The target is the DeoR-like transcriptional repressor C-terminal sensor domain-containing protein from Enterococcus.

Target sequence: MIFLGFGTTIELMTRYIEPSSSRFVTNSLTGFNLLSEPKRSEFYLIDGLYREKTGAFVGSIANETVQKIGIKKAFVGVNGLKGIEVLNFSIEEGTLQKNVLDNVAEKYLVSVANKFDRSDFYTFYDLRKIDALFTDSTLSAELRSYYQQYTKIIQ

Starting minibinder sequence: RRRRRRRRARRRLRRILRRNERRLENGDDEIEEDEEYEEHYRIFIKLFAKRDPELYEELKKNGRFRRDLIEEFRKYLQILLQVLDEILDNQ

Predicted starting complex, target first:
């Protein structure tokens, strides 16, 4: 089972998911609705409190559901990275993201380079616990060198 | 079978990335129609405007708004290629 969070990159990725033996789960209504072939893959949508701003479900129902599902890999977006702090704009979204990451063996972040060295309202995770961070080619060598001390950077 | 699905999905995404790069180099003029590219670019614009409204509005004030959006799309496509590889390798 693979968890796909909310966020531009991850939601756009659902256009490219081919039918397979893999199962997917998301908390993003937006990402779920973008599936090109919904009948050909086993794809779960976690329900809960709908957040219009993110197009995603959060809250205690969503958090409990995450803990009951055997998830092997998670891909989670961020709104900021500063030192070891992994940040989001809200506690509710951040709490769901933390619960997902705490419940999986392989923990992945996805971020465009311009989120690096940016702070935000809520720290939801420790970058040192992340298995890899996927980013674009515009991340500077200086920033890559600095952040590589905490996690693997895939650029 | 897994390798074939992996290669097909990657090839599709690489094609869209190459199309976007030609758009960055040549602009919109004299580029053949590509319905899949245009659909995915429009989806990207909707998501980007919703999720990063301050940057989107800042780019609108810029005389290079369209070029800056195409460059942003390239960043997301690069990340998608890398993430897709990780998703498909463990299936």
């Amino acid at each position: 089972m693979i968890f796909l969070g909310f966020g531009t990159t991850i939601e756009l990725m659902t256009r490219y998911i081919e039918p397979s033996s893999s199962r997917f789960v998301t908390n993003s209504l937006t990402g779920f609705n973008l599936l090109s072939e919904p009948k050909r893959s086993e794809f779960y949508l976690i329900d809960g409190l709908y957040r219009e701003k993110t197009g995603a479900f959060v809250g205690s129902i969503a958090n409990e559901t995450v803990q009951k599902i055997g998830i092997k890999k998670a891909f989670v977006g961020v709104n900021g990275l500063k030192g070891i702090e992994v940040l989001n704009f809200s506690i509710e979204e951040g709490t769901l993201q933390k619960n997902v990451l705490d419940n999986v063996a392989e923990k992945y972040l996805v971020s465009v380079a311009n989120k690096f060295d940016r702070s935000d309202f809520y720290t939801f995770y420790d970058l040192r616990k992340i298995d890899a961070l996927f980013t674009d080619s515009t991340l500077s060598a200086e920033l890559r060198s600095y952040y590589q001390q905490y996690t693997k950077i895939i650029q | 079978r897994r390798r074939r699905r992996r290669r097909r999905a990657r090839r599709r995404l690489r094609r869209i990335l190459r199309r976007n790069e030609r758009r960055l180099e040549n602009g919109d003029d004299e580029i053949e129609e590509d319905e899949e590219y245009e659909e995915h670019y429009r989806i990207f614009i909707k998501l980007f405007a919703k999720r990063d409204p301050e940057l989107y509005e800042e780019l609108k004030k810029n005389g290079r708004f369209r070029r800056d959006l195409i460059e942003e799309f390239r960043k997301y496509l690069q990340i998608l290629l890398q993430v897709l590889d990780e998703i498909l390798d463990n299936q």

All structures and binding outcomes here are computed predictions, and none has been measured.

## Candidate 1

What do L55M in the binder's third helix and I87G in its fourth do?

Predicted binding is about the same, so the starting design remains the incumbent. Binder I87 rests against target M13, F24 and F75; glycine gives up that hydrophobic contact but makes a backbone hydrogen bond to target K73. Binder L88 now meets target F75, which may compensate. Position 55 only grazes the target either way.

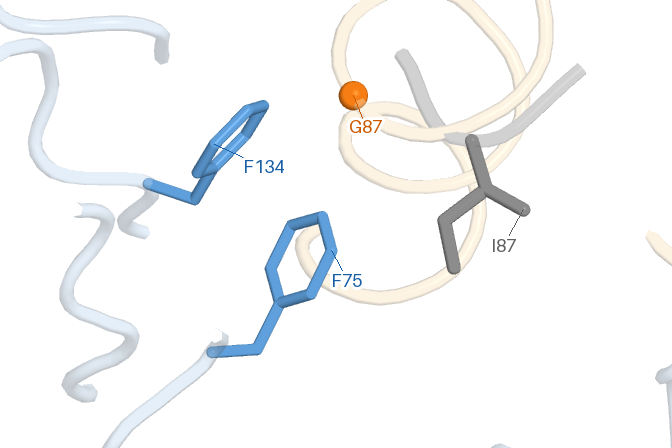
I87G near target F75 and F134, with the old binder overlaid on the new pose, the old side chain gray, the new residue orange and target residues blue. Only one of the repeated predictions is pictured each time, with dashes for its possible hydrogen bonds; the description keeps to bonds found in a majority of the models.

## Candidate 2

How does the binder fare with R5V, L55A and K75F, in helices 1, 3 and 4?

It is predicted to bind about as tightly as the incumbent, which stays. Valine loses the hydrogen bond from binder R5 to the backbone of target P19, and position 55 has little contact to lose. At binder position 75, phenylalanine lies against target D136 and T138 as lysine does, suggesting that a positive charge is not essential there.

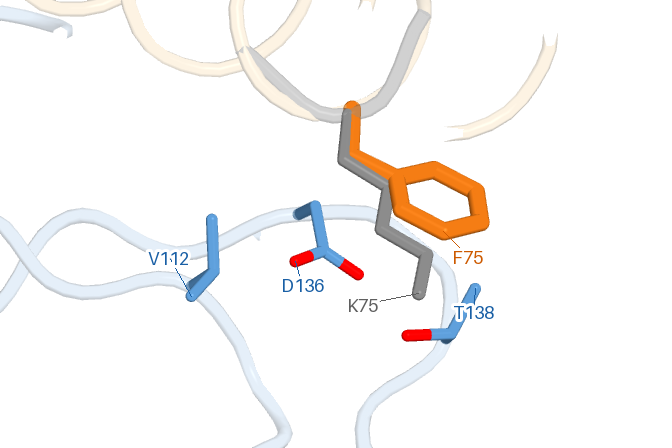
K75F beside target V112, D136 and T138.

## Candidate 3

What follows from I16Y in helix 1, H40V in helix 2 and K75N in helix 4?

The candidate is predicted to bind more weakly and is set aside. Binder I16 and H40 both touch target Y16. The new tyrosine at 16 has no steady target contact, while valine at 40 keeps touching but cannot replace histidine's hydrogen bond. Binder N75 also loses target T138. A looser hold on target Y16 is a plausible cause, though no swap is isolated.

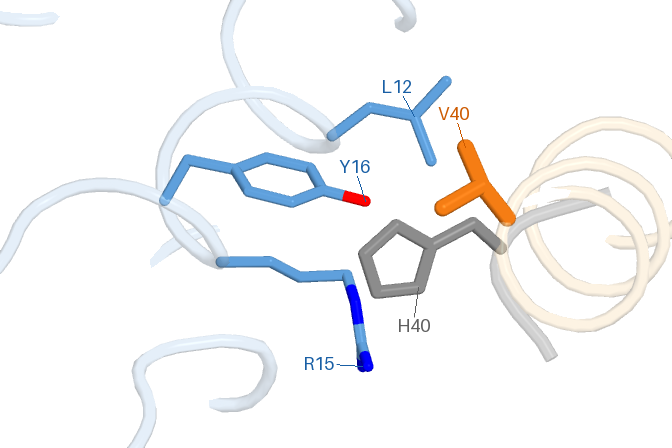
H40V with target L12, R15 and Y16.

## Candidate 4

What happens with R12F in helix 1 plus L77I and I87W in helix 4?

Modelled affinity is essentially unchanged, and the incumbent stays. Binder F12 remains against target Y16 but lacks arginine's hydrogen bond to the target R15 backbone. Position 77 loses only a glancing contact. Tryptophan at 87 keeps target F24 and F75 and trades M13 for I2, so this hydrophobic patch seems able to accommodate a large ring.

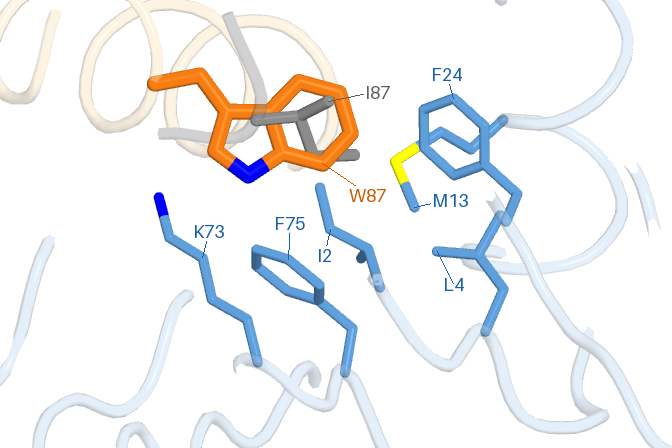
I87W among target I2, L4, M13, F24, K73 and F75.

## Candidate 5

What is the effect of pairing I16V with L77H?

Weaker binding is predicted, and neither swap is kept. Valine is one carbon smaller than binder I16 and no longer holds contact with target Y16. Histidine at 77 loses leucine's faint touch on the same ring. As in candidate 3, the lost contact from position 16 may matter, although the more polar histidine could contribute.

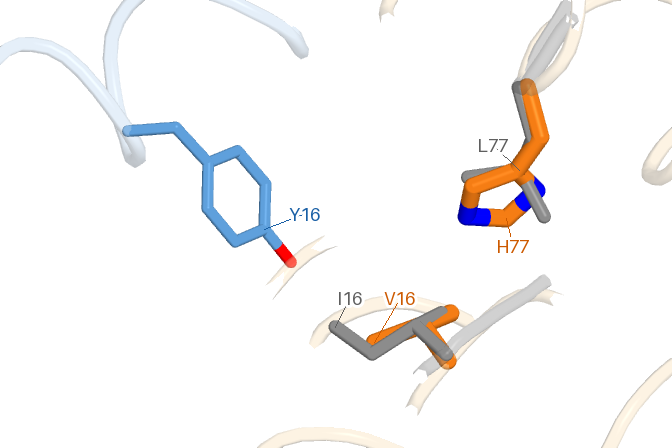
I16V and L77H with target Y16.

## Candidate 6

How do F44S in helix 2, D52Y in the following loop and Y76T in helix 4 play out?

This candidate is predicted to bind much more weakly and is dropped. Binder F44 and Y76 both cover target T8, with Y76 also reaching T9 and V112. Of these, the small polar replacements keep only T9. The salt bridge from binder D52 to target K115 disappears too. Losing the aromatic cover is probably costly, but its share cannot be separated from the loop swap's.

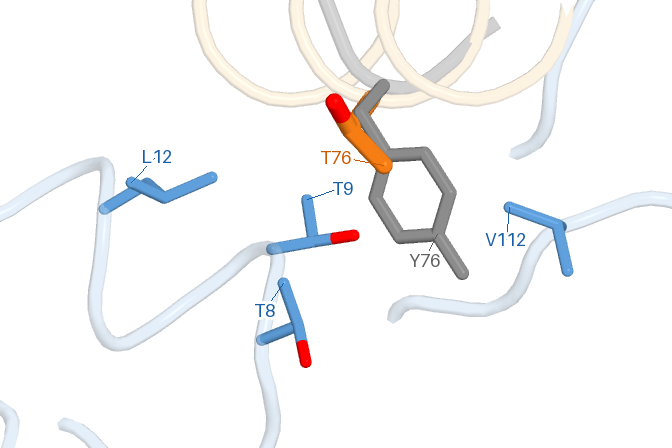
Y76T near target T8, T9, L12 and V112.

## Candidate 7

What comes of the neighbouring helix 4 swaps Q78E and I79V?

The pair is predicted to bind more tightly, and this candidate becomes the incumbent. Binder E78 keeps glutamine's hydrogen bonds to the side chain and backbone of target S137 and adds contact with D136, despite their like charges. Binder V79 retains isoleucine's contacts with target T9, V112, F134, T135 and D136, while binder V83 gains target V110. Glutamate may accept stronger hydrogen bonds, or the smaller valine may let the helix settle better.

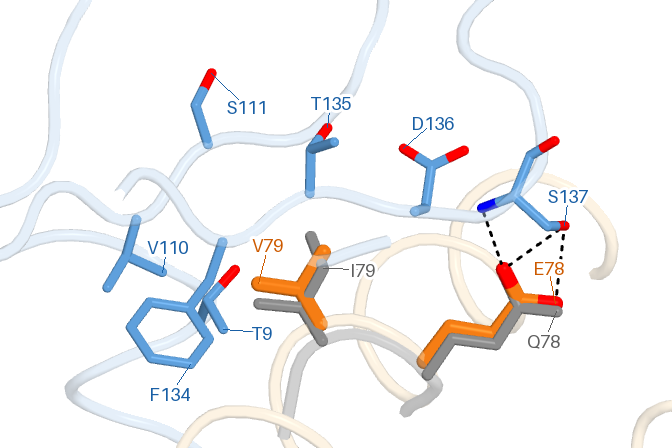
Q78E and I79V with target T9, V110, S111 and F134 through S137.

## Candidate 8

With E78 and V79 in place, what do L47I in helix 2 and L84R in helix 4 do?

Predicted binding is far weaker, so both are discarded. Isoleucine at 47 touches target T8, E11, L12 and L34, just as leucine does. Binder L84 only brushes target M13 and Y16, whereas arginine presses against Y16, and binder L13 loses that ring. A charge in these hydrophobic surroundings, or isoleucine's different branching, may be responsible; the contacts alone do not explain so large a drop.

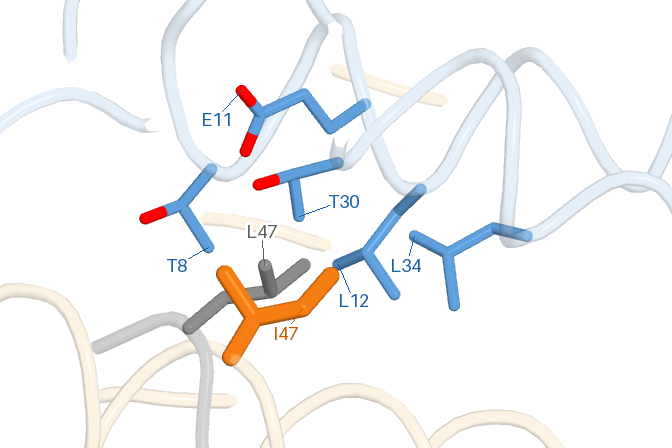
L47I among target T8, E11, L12, T30 and L34.

## Candidate 9

What about L47M and K50N, about a turn apart on helix 2?

The binder is expected to bind more weakly, and the incumbent stands. Methionine keeps the target neighbours of binder L47, while the shorter N50 gives up lysine's light contacts with target T30, E52, K53 and G55. Binder R51 also loses its packing against target T54. Either a poorer fit from flexible methionine or the reduced reach at 50 could account for this.

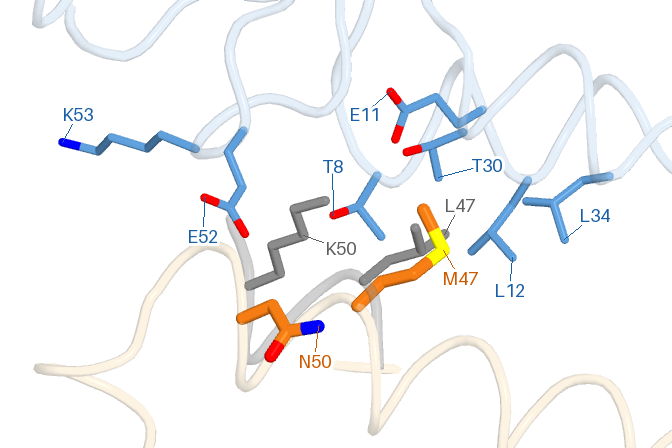
L47M and K50N with target T8, E11, L12, T30, L34, E52 and K53.

## Candidate 10

How does A9D in helix 1 combine with L84F and E86V in helix 4?

Together they weaken predicted binding and are not carried forward. Binder A9 touches target E18, but aspartate does not, perhaps through charge repulsion. Valine at 86 keeps target F134 and reaches I154, yet cannot make glutamate's salt bridge to K73 or hydrogen bond to Y108. Binder F84 gains fuller contact with target M13, Y16 and I17, without a net benefit in this combination.

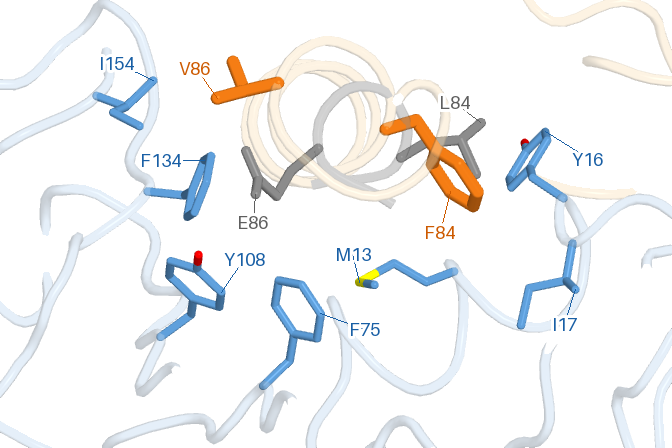
E86V and L84F with target M13, Y16, I17, F75, Y108, F134 and I154.

## Candidate 11

What if I16V comes with E78I?

The prediction is weaker binding, leaving the incumbent in place. Binder V16 again falls short of target Y16. Isoleucine at 78 still touches target D136, but its hydrocarbon side chain cannot hydrogen-bond to S137. Both losses are plausible causes, and neither is tested alone.

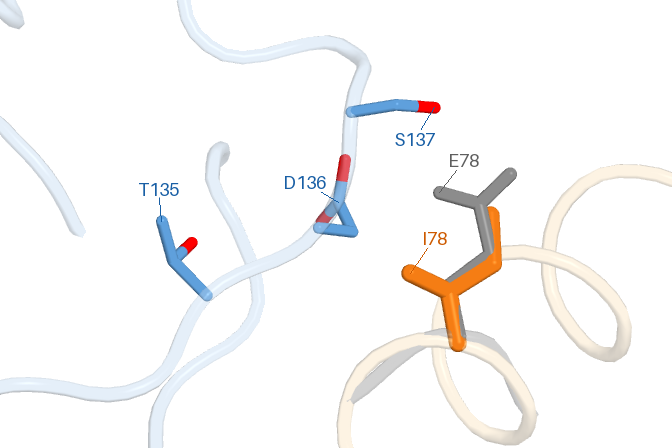
E78I beside target T135, D136 and S137.

## Candidate 12

Where do R6S in helix 1 and H40W in helix 2 lead?

They lead to weaker computed binding and are dropped. Tryptophan touches target R15 and Y16, as binder H40 does in the incumbent, and position 6 stays peripheral. Elsewhere, binder R12 loses its salt bridge to target E18, and binder Q82 loses target F134 and I154. The bulkier ring may disturb how the binder sits, though R6S could also play a part.

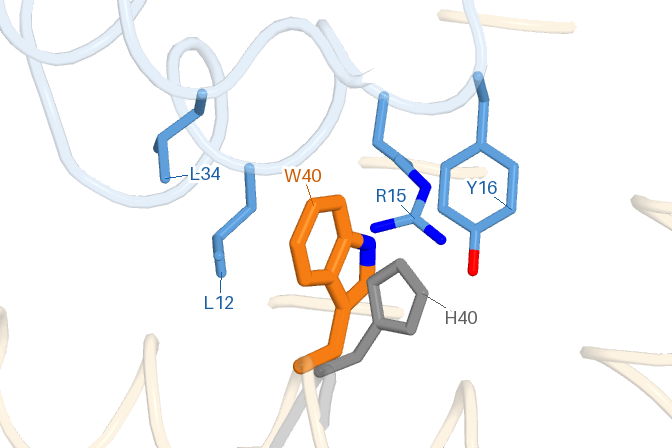
H40W near target L12, R15, Y16 and L34.

## Candidate 13

What results from R51N and D52H, where helix 2 ends, together with Q91E at the C-terminus?

Predicted binding holds roughly level, and the incumbent is retained. The salt bridges from binder R51 to target E11 and from binder D52 to target K115 vanish. In their place, N51 hydrogen-bonds to target T8 and E11, and H52 to T8. Binder E91 keeps glutamine's bond to target S22 and adds S20. The new polar contacts may offset the lost charge pairs.

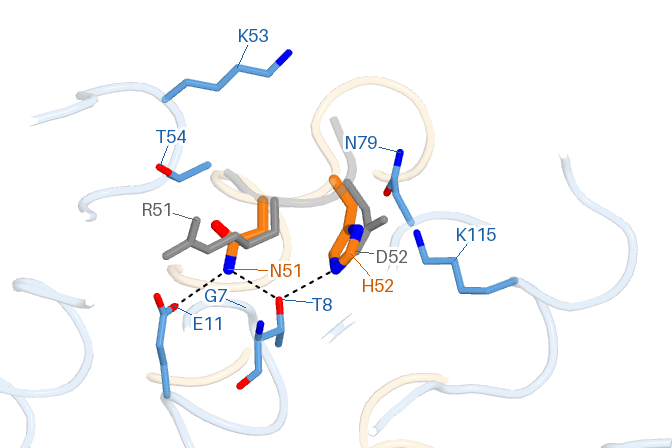
R51N and D52H with target G7, T8, E11, K53, T54, N79 and K115.

## Candidate 14

How do the helix 1 swaps R6A and L13E turn out?

The candidate is predicted to bind more weakly and is not kept. Binder E13 stays against target Y16 and even adds a hydrogen bond, while position 6 remains marginal. However, the salt bridge between binder R12 and target E18 is lost. Replacing leucine with a charged group that must shed water may cost more than the new bond returns.

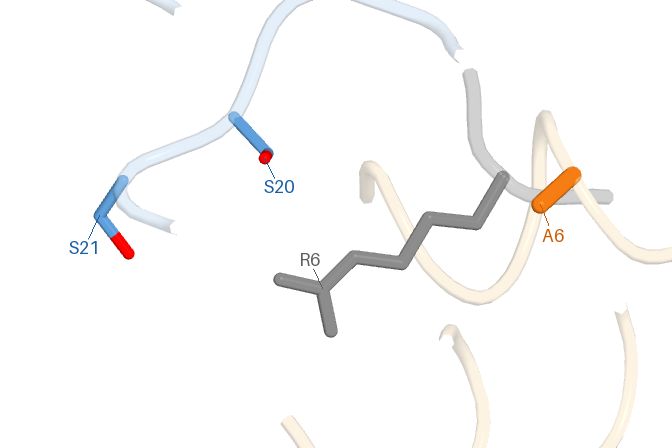
R6A near target S20 and S21.

## Candidate 15

What do F44S and L47N in helix 2 do alongside V83Y in helix 4?

Much weaker binding is predicted, and the incumbent stays. Binder S44 only skims target T8, and N47 exchanges leucine's contacts with target T8, E11, L12 and L34 for a hydrogen bond to E11. Tyrosine at 83 keeps target F134 but leaves M13, F75 and V110 for Y108 and I154. The whole binder shifts, perhaps because helix 2 loses hydrophobic bulk while helix 4 gains too much.

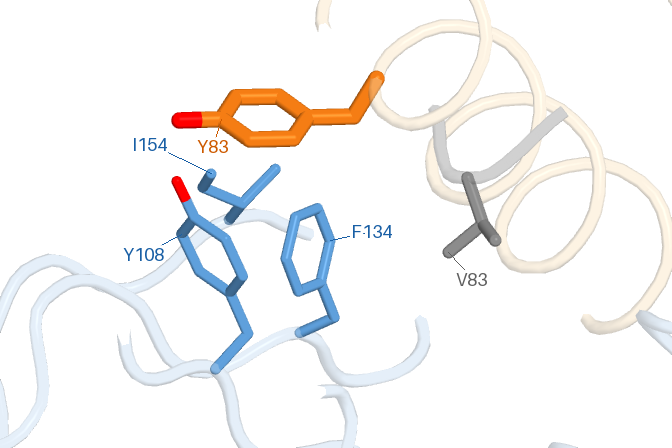
V83Y with target Y108, F134 and I154, the old binder overlaid on the new pose.

## Candidate 16

What is the outcome of L13V, R51H and N90S, in helices 1, 2 and 4?

This candidate is predicted to bind more tightly and takes over as the incumbent. Binder H51 replaces arginine's salt bridge to target E11 with a hydrogen bond and loses the bond to the T54 backbone, but nestles against G7, T8, E11 and T54. Nearby, binder K50 gains a hydrogen bond to target T30. Binder S90 hydrogen-bonds to target K73, which asparagine scarcely reaches, and V13 preserves contact with target Y16. A compact polar ring may suit position 51, but the gain belongs to the swaps as a set.

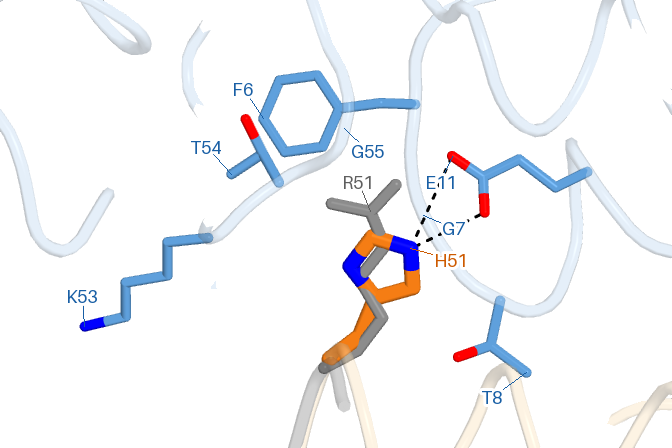
R51H among target F6, G7, T8, E11, K53, T54 and G55.

## Candidate 17

On this incumbent, what do E38R in helix 2 and Q82M and D89G in helix 4 change?

Expected affinity stays about the same, and the swaps are not adopted. Binder positions 38 and 89 make no lasting target contact before or after. Methionine at 82 lies along target F134, I154 and Q155 as glutamine does, suggesting that shape matters more than polarity there.

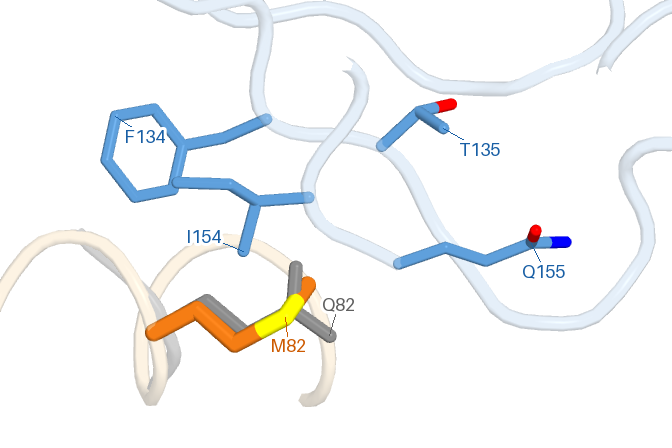
Q82M beside target F134, T135, I154 and Q155.

## Candidate 18

How does the binder respond to D52L in the loop with F73Y and L77K in helix 4?

It is predicted to bind far more weakly, so the incumbent remains. Leucine cannot form the salt bridge from binder D52 to target K115. Binder position 73 grazes target L12 either way, and K77 loses a faint contact with target Y16. Since candidate 13 tolerates losing the same bridge, that loss may not be the whole explanation. Added polarity at 73 and 77 might disturb the binder's own packing, which these contacts cannot establish.

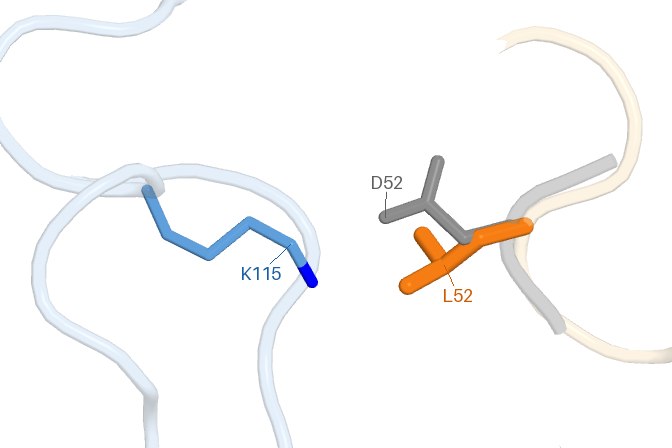
D52L beside target K115.

## What the target favors

The best design overall is candidate 16, which carries L13V, R51H, Q78E, I79V and N90S and is predicted to bind more tightly than the start.

Final sequence: RRRRRRRRARRRVRRILRRNERRLENGDDEIEEDEEYEEHYRIFIKLFAKHDPELYEELKKNGRFRRDLIEEFRKYLEVLLQVLDEILDSQ

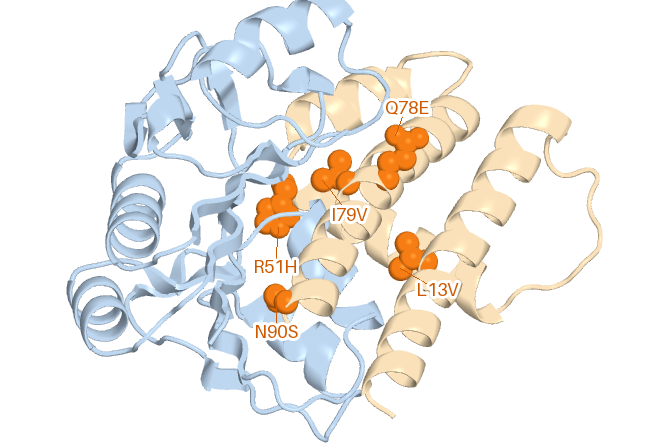
The final complex, with the target pale blue, the binder pale orange and side chains that differ from the start as orange spheres.

Because swaps always come in groups, preferences at single positions are inferences. The predictions favor a hydrophobic centre from binder helices 2 and 4. Binder I43, L47 and the aromatic F44 and Y76 cover the region of target T8, T9, L12 and L34. Binder L80 meets target L12 and M13, and compact valines at 79 and 83 fit beside target F134. Around target Y16, the predictions favor binder I16, H40 and an aliphatic residue at 13.

At the rim, they favor matched polar partners, pairing binder H51 with target E11, D52 with K115, E78 with S137, and both E86 and S90 with K73. Binder positions 5, 55, 82 and 87 appear more tolerant.

The predictions disfavor combinations that put small polar residues at binder positions 44, 47 or 76, otherwise replace L47 or I16, enlarge 40, 83 or 84, place leucine or tyrosine at 52, or add charge at 9, 13, 77 or 84.